Our target is the proteasome lid subunit RPN8/RPN11 from Paenibacillus, containing a Jab1/MPN metalloenzyme (JAMM) motif.

Target sequence: MTTFACISIRQSVLRQLQHYCCDKLPLESCGLLFGAQAVAGEAAGTPLITRFVPIDNIAEDPKRRFVMQPQQLISALYNQTRGGDDGDALLGIAHAHPAGAAVPSREDLASLWHTLPSHWILSAAGHQEGSPPQLRAYRYSREGGDVIAQPLVIRIVPGT

Starting minibinder: MSRRRRRRMRRILRKKMRRIEEAADSMSLSELMRFVLRILDEFMEEAEDKGLDTEEAFEEFSEAAFRFMEEWGPRQFRRER

Structure prediction before any mutation:
């Protein structure tokens, strides 16, 4: 038996992510997640997400697909590297499924982003019935020629 | 930016993109992104030095880099199989 790896996120960032994704419904929203990789002195070496950068979705069918706006994407990556000591690592990508489950699609698994440490999917499938959104995080890995989504345990860090 | 200046910018951009294209197959995603951003620095410096519209240059670079990475991603995925 294997235990799932963990990923941490600040509570304020999680709320920002949830609010942004819900505000964009019924369109898929997307963005980048930055933060600190495991550092010396941290137990278990769990990465910590400290920043969410929302990026406009410019897909032709934005209710069902997302394409991050290229200039915003490159700008976010560029600013991160030029921030000096604040140069967080890119730890993941987030997007919403307005009507679907919080499960990666075949396109998600085959995308440019498949090698990132984490992939966050917010599902609003029960939103019109008053159900709260569901958030899942995954790490993708290659298993026998296929890409497999392995769940990550989300840990919320209170206090910002 | 004039049509002549835009053609000059695109010629410079193509040279920068060729460096990315030639190096990318030996890189991880994080290595590629760092390299793309380094080349972006060089491109923006050259555009400024040559009096090109730097906002348009950034937009054109971003579009070209994004298109390349979208093609590179599936190719990298197949290689990892």
């Amino acid at each position: 038996m294997t235990t799932f790896a963990c990923i941490s996120i600040r509570q304020s960032v999680l709320r920002q992510l949830q609010h942004y994704c819900c505000d964009k419904l019924p369109l898929e929203s997307c963005g980048l997640l930055f933060g600190a990789q495991a550092v010396a002195g941290e137990a278990a070496g769990t990465p910590l997400i400290t920043r969410f950068v929302p990026i406009d979705n410019i897909a032709e069918d934005p209710k069902r697909r997302f394409v991050m706006q290229p200039q915003q994407l490159i700008s976010a990556l560029y600013n991160q590297t030029r921030g000096g000591d604040d140069g967080d690592a890119l730890l993941g990508i987030a997007h919403a499924h307005p009507a679907g489950a919080a499960v990666p699609s075949r396109e998600d698994l085959a995308s440019l982003w498949h090698t990132l440490p984490s992939h966050w999917i917010l599902s609003a499938a029960g939103h019109q019935e008053g159900s709260p959104p569901q958030l899942r995080a995954y790490r993708y890995s290659r298993e026998g020629g296929d890409v497999i989504a392995q769940p990550l345990v989300i840990r919320i860090v209170p206090g910002t | 930016m004039s049509r002549r200046r835009r053609r000059r910018m695109r010629r410079i951009l193509r040279k920068k993109m060729r460096r990315i294209e030639e190096a990318a197959d030996s890189m991880s995603l994080s290595e590629l992104m760092r390299f793309v951003l380094r080349i972006l620095d060089e491109f923006m410096e050259e555009a400024e030095d040559k009096g090109l519209d730097t906002e348009e240059a950034f937009e054109e670079f971003s579009e070209a880099a994004f298109r390349f990475m979208e093609e590179w991603g599936p190719r990298q995925f197949r290689r990892e199989r």

The structures and binding effects here are all model predictions, and experiments might tell a different story.

We begin in the binder's third helix, changing serine 62 to glycine. The serine rests against the target's Gln71 and Ile74. Computed binding goes down sharply, and the mutant has no reliable placement on the target. Glycine removes the side chain and tends to loosen a helix, and either effect could be responsible. The starting design remains the current lead.

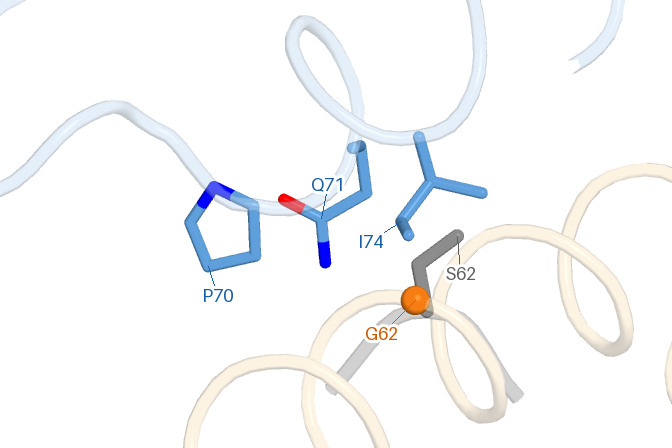
Serine 62 to glycine, with the old side chain in gray, the new residue in orange, and the target's Pro70, Gln71 and Ile74 in blue. Only one of the repeated predictions is pictured each time, with dashes for its possible hydrogen bonds; the description keeps to bonds found in a majority of the models.

Next come aspartate 41 to glutamate, in the second helix, and glutamate 59 to lysine, in the third. Asp41 lies against the target's Tyr78, hydrogen bonds to it, and forms a salt bridge with target Arg82. Glu59 touches target Gln71. Computed binding goes up. Glu41 keeps both interactions with Tyr78, though the salt bridge is absent here, and Lys59 still meets Gln71. These contacts don't explain the gain, and we can't assign it to either mutation. Both carry forward in the current lead.

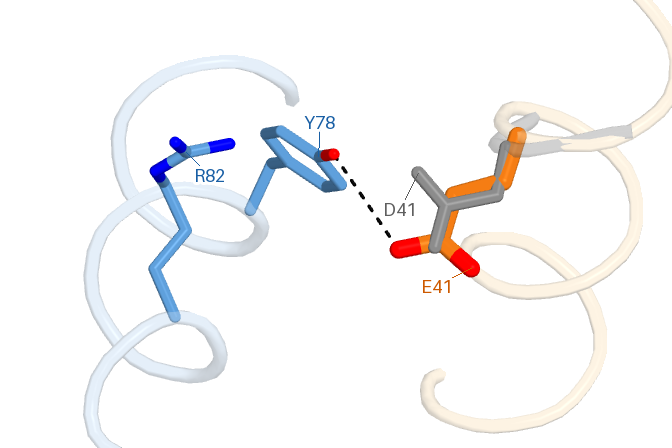
Aspartate 41 to glutamate, beside the target's Tyr78 and Arg82.

Now take phenylalanine 58 to leucine with glutamate 70 to aspartate, both in the third helix. Phe58 lies across the target's Gln71, Ile74 and Ser75, while Glu70 touches its Leu112. Computed binding goes far down, and no convincing complex emerges. Each replacement keeps the general chemistry but is smaller, so lost reach is a plausible cause.

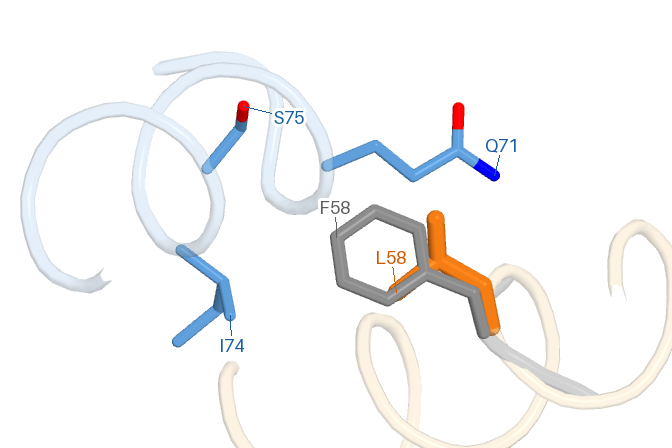
Phenylalanine 58 to leucine, overlaid on the earlier pose, with the target's Gln71, Ile74 and Ser75.

Another mutant pairs phenylalanine 58 to tyrosine with phenylalanine 66 to leucine. Phe58 covers that same helical patch, and Phe66, two turns along, contacts the target's Val67, Pro70 and Leu73. The result is a large drop in computed binding. Tyr58 hydrogen bonds to the target backbone at Gln71 and Ser75 and still touches Gln71 and Ile74, and the binder's Glu63 settles against target Pro70. Leu66, however, no longer reaches Val67. The new hydrogen bonds may not repay the lost hydrophobic contact, or the cost of taking a hydroxyl out of water.

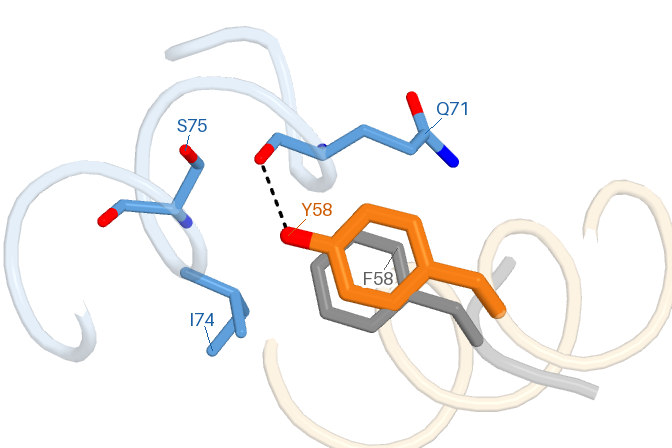
Phenylalanine 58 to tyrosine, against the target's Gln71, Ile74 and Ser75.

What about glutamate 63 to tryptophan? This third-helix glutamate only grazes the target's Pro70 and Gln71. Computed binding holds about steady. The tryptophan lies against target Ile58 and Pro70. Elsewhere, the binder's Glu41 forms a salt bridge with target Arg82, and its Met69 meets target Trp113. The added contacts bring no clear predicted benefit, so the current lead keeps Glu63.

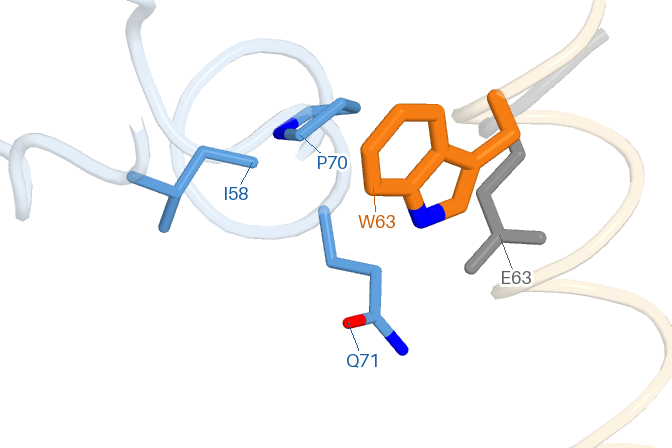
Glutamate 63 to tryptophan, near the target's Ile58, Pro70 and Gln71.

The next pair is glutamate 41 to phenylalanine and phenylalanine 58 to aspartate. Glu41 hydrogen bonds to the target's Tyr78, and Phe58 covers the patch around its Ile74. Computed binding goes down steeply, leaving no dependable bound structure. Phenylalanine cannot make the glutamate's hydrogen bond, and aspartate would put a charge beside a hydrophobic side chain. Either might be enough.

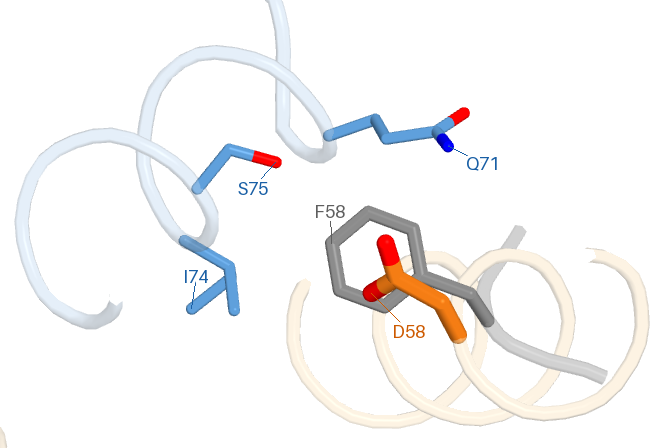
Phenylalanine 58 to aspartate, with the target's Gln71, Ile74 and Ser75.

Consider phenylalanine 58 to glutamine together with serine 62 to glycine. The original residues sit a turn apart and share the target's Gln71 and Ile74, and in the current lead Ser62 also touches its Pro70. Computed binding falls a long way, and the binder's position becomes uncertain. Gly62 was already damaging alone in the starting design, so this tells us little about the glutamine.

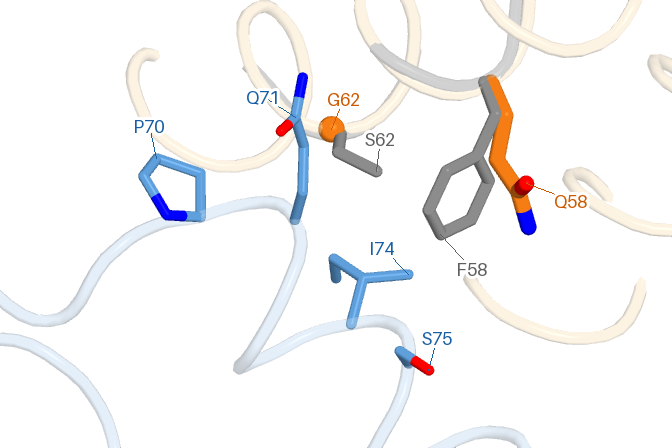
Phenylalanine 58 to glutamine and serine 62 to glycine, overlaid on the earlier pose, with the target's Pro70, Gln71, Ile74 and Ser75.

Now we have serine 62 to arginine and phenylalanine 77 to isoleucine. Ser62 faces the target's Pro70, Gln71 and Ile74. Phe77, late in the third helix, touches target His114 and Val147 and makes a backbone hydrogen bond to target Arg142. Computed binding goes down heavily, with no trustworthy pose to inspect. Arginine may be too large for the serine's space, while branched isoleucine may be a poor substitute for a flat ring.

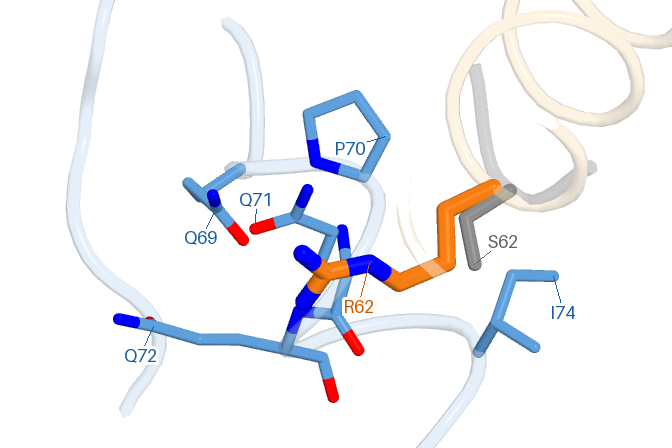
Serine 62 to arginine, overlaid on the earlier pose, among the target's Gln69, Pro70, Gln71, Gln72 and Ile74.

Phenylalanine 66 to leucine returns, this time with glutamate 70 to alanine. Phe66 sits on the target's Val67, Pro70 and Leu73, and Glu70 on its Leu112. Down goes computed binding, by a wide margin. Leu66 again misses Val67, and Ala70 hardly reaches Leu112, although the binder's Glu63 picks up target Pro70. Both mutants carrying Leu66 lose the same contact and fare badly, which suggests that the ring matters, though neither tests it alone.

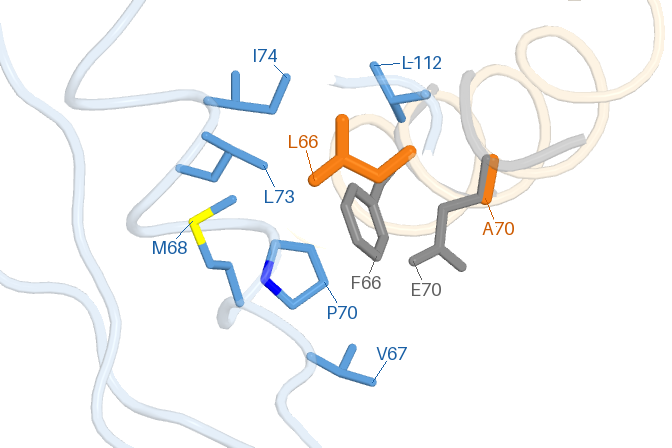
Phenylalanine 66 to leucine and glutamate 70 to alanine, with the target's Val67, Met68, Pro70, Leu73, Ile74 and Leu112.

Here is a single mutation, lysine 59 to arginine, at a position that leans on the target's Gln71. Computed binding goes down. Arginine touches the same glutamine and carries the same charge, so the contacts offer no explanation. Lys59 stays.

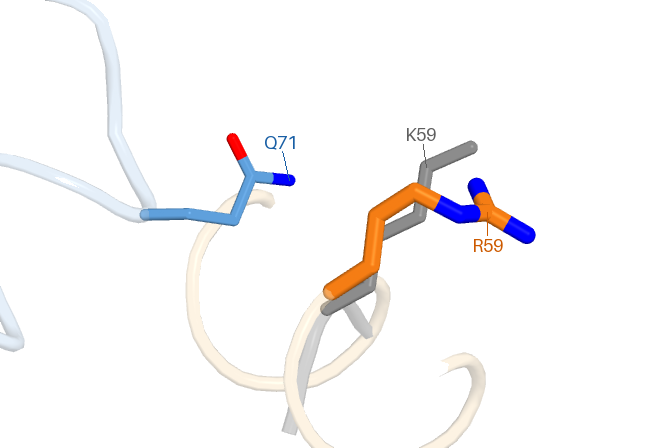
Lysine 59 to arginine, next to the target's Gln71.

The following mutant combines leucine 37 to glycine with arginine 78 to histidine. Leu37, in the second helix, nestles against the target's Leu77 and Tyr78, whereas Arg78, in the third, just brushes its Arg142. Computed binding drops sharply. His78 remains marginal, while Gly37 keeps only a faint contact with Tyr78. The binder's Glu41 also lets go of that tyrosine, and its Phe58 loses target Ile74. The glycine is the likelier cause, since the leucine may help seat the surrounding interface.

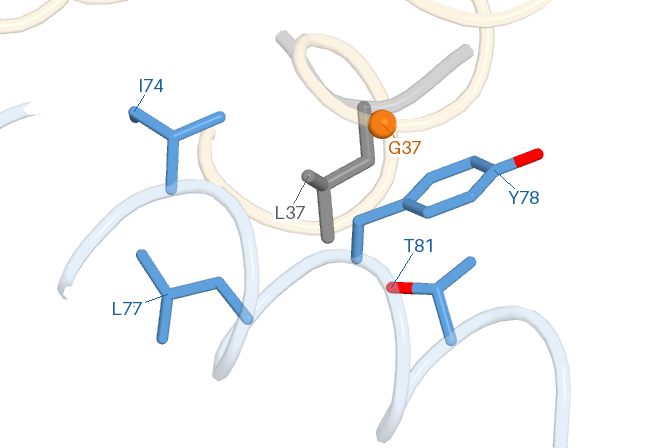
Leucine 37 to glycine, facing the target's Ile74, Leu77, Tyr78 and Thr81.

We turn to glycine 73 to isoleucine, in the third helix, where the glycine lightly touches the target's Leu112 and His114. Computed binding goes far down, and the binder cannot be placed with confidence. Perhaps the helix passes too close to this target loop to accommodate a side chain.

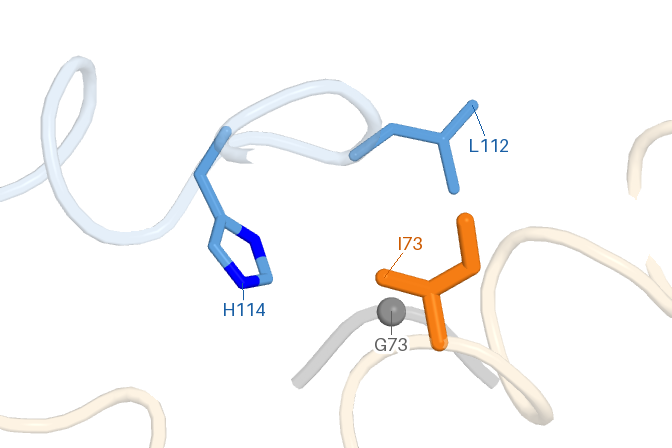
Glycine 73 to isoleucine, by the target's Leu112 and His114.

Next are arginine 38 to aspartate, in the second helix, and arginine 81 to glutamine, at the binder's C terminus. Neither arginine has a lasting contact with the target. This time computed binding goes up. Asp38 forms a salt bridge with target Arg82, as does the binder's Glu41, and Leu37 reaches target Thr81. Gln81 rests on target Arg142 and hydrogen bonds to the backbone of target Gly145. Both mutations remove positive charge near a target arginine, so both could help. The pair joins the current lead.

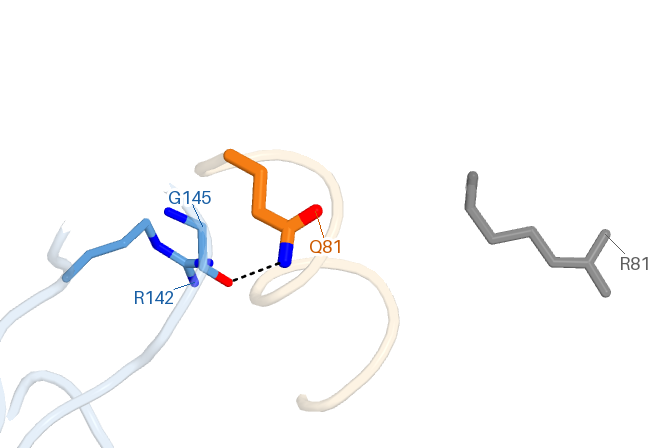
Arginine 81 to glutamine, with the old binder overlaid on the new pose, near the target's Arg142 and Gly145.

On that background comes glutamate 41 to leucine. The glutamate now engages the target's Tyr78 through packing and a hydrogen bond, and its Arg82 through a salt bridge. Computed binding goes down a great deal. Leucine makes neither polar interaction and scarcely meets Tyr78. The binder's Lys59 gains a backbone hydrogen bond to target Gln71, but its Phe77 loses target Ala110 and its Glu80 loses a hydrogen bond to target His114. Because this mutation stands alone, it is good evidence that an acidic group suits position 41.

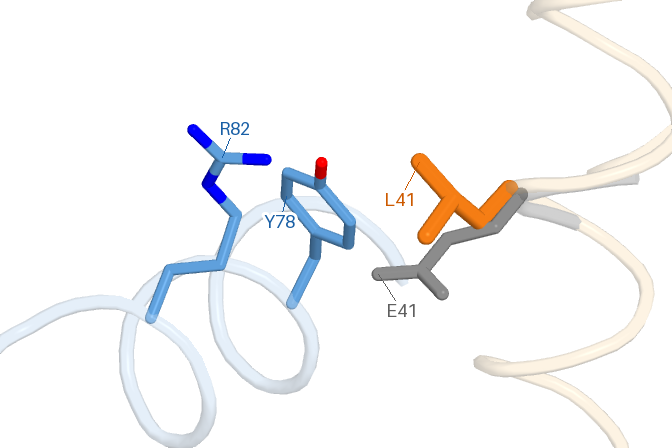
Glutamate 41 to leucine, beside the target's Tyr78 and Arg82.

Now try leucine 40 to histidine, in the second helix, with methionine 69 to glutamine, in the third. Leu40 skims the target's Ile74 and Tyr78, and Met69 its Ile74 and Leu112. We see a steep fall in computed binding and no well-defined complex. Such light contacts hardly account for it. Polar replacements might disturb the hydrophobic packing between the binder's own helices.

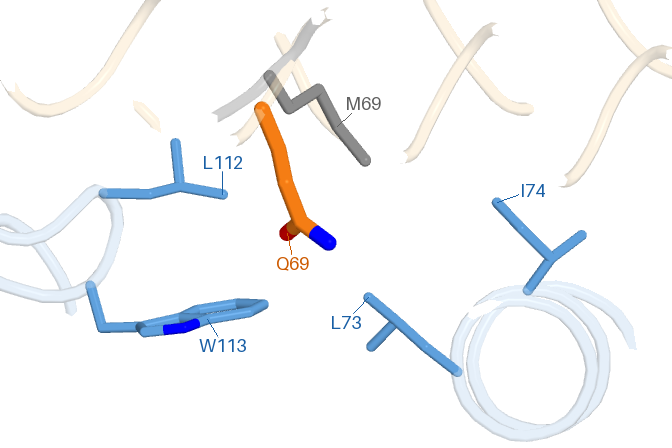
Methionine 69 to glutamine, with the target's Leu73, Ile74, Leu112 and Trp113.

Then there is arginine 34 to alanine, in the second helix, where the arginine makes glancing contact with the target's Arg82. Computed binding goes up. The backbone of Ala34 hydrogen bonds to Arg82, and the binder's Leu37 trades target Thr81 for Arg82. The gain comes even though Phe77 loses target Ala110 and Glu80 loses its hydrogen bond to target His114. Removing a bulky, like-charged neighbor probably lets Arg82 settle in. Ala34 enters the current lead.

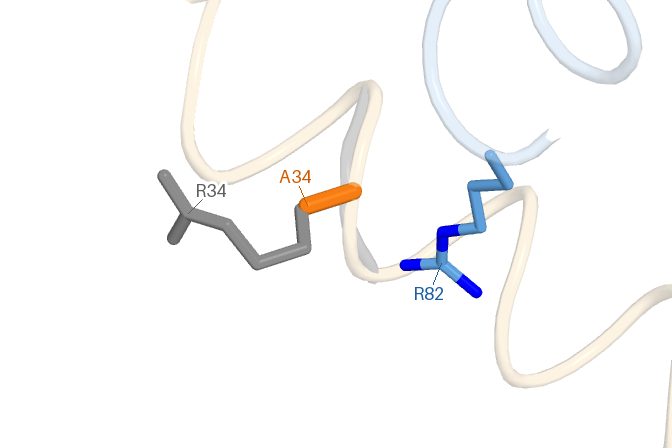
Arginine 34 to alanine, next to the target's Arg82.

Back in the third helix, take glycine 73 to asparagine with glutamate 80 to glycine. Gly73 brushes the target's Ala110, Leu112 and His114, and Glu80 forms a salt bridge with its Arg142. Computed binding goes down sharply. The binder shifts, and neither new residue holds a stable contact. Its Glu70 leaves target Leu112, and its Phe77 loses both packing and a backbone hydrogen bond with Arg142. Crowding at position 73 would fit the isoleucine result, but the missing salt bridge could matter too.

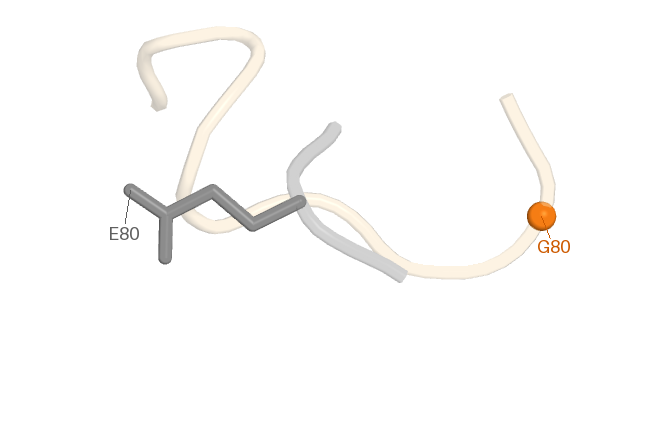
Glutamate 80 to glycine, with the old binder overlaid on the new pose and no target residue near enough to show.

The best design overall therefore carries arginine 34 to alanine, arginine 38 to aspartate, aspartate 41 to glutamate, glutamate 59 to lysine and arginine 81 to glutamine. Its computed binding is far above that of the starting design, and its interface is predicted with confidence.

Final sequence: MSRRRRRRMRRILRKKMRRIEEAADSMSLSELMAFVLDILEEFMEEAEDKGLDTEEAFKEFSEAAFRFMEEWGPRQFRREQ

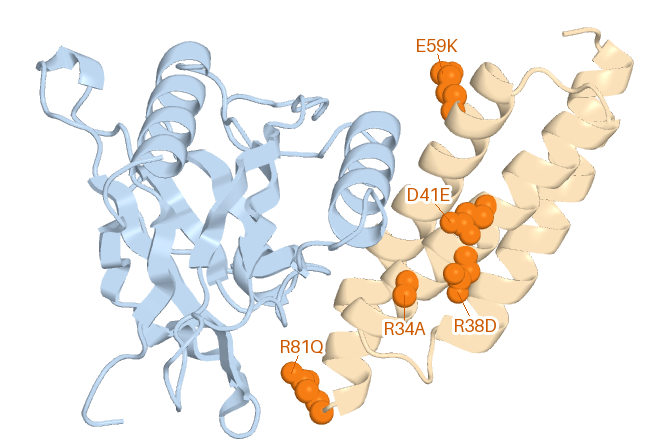
The whole final complex, with the target in pale blue, the binder in pale orange, and side chains that differ from the start as orange spheres.

So what does this target want? Around its Tyr78 and Arg82, the predictions favor acidic binder residues at 38 and 41, a small neutral one at 34, and a leucine at 37 that also reaches target Leu77. Along the target stretch from Val67 to Ser75, they favor phenylalanines at binder positions 58 and 66, with a small serine at 62 and lysine over arginine at 59. Farther along, the binder's Glu70 meets target Leu112, Gly73 seems to leave necessary room, and Phe77 and Glu80 hold target Arg142. The case for Gln81 is weaker, since its contacts do not persist in the final interface.

The predictions argue against positive charge facing target Arg82, a hydrophobic residue at binder position 41, glycine at 62 and bulk at 73. With less certainty, because those mutations came in pairs, they also argue against replacing the binder's contacting phenylalanines, trimming Leu37, or making Leu40 and Met69 polar.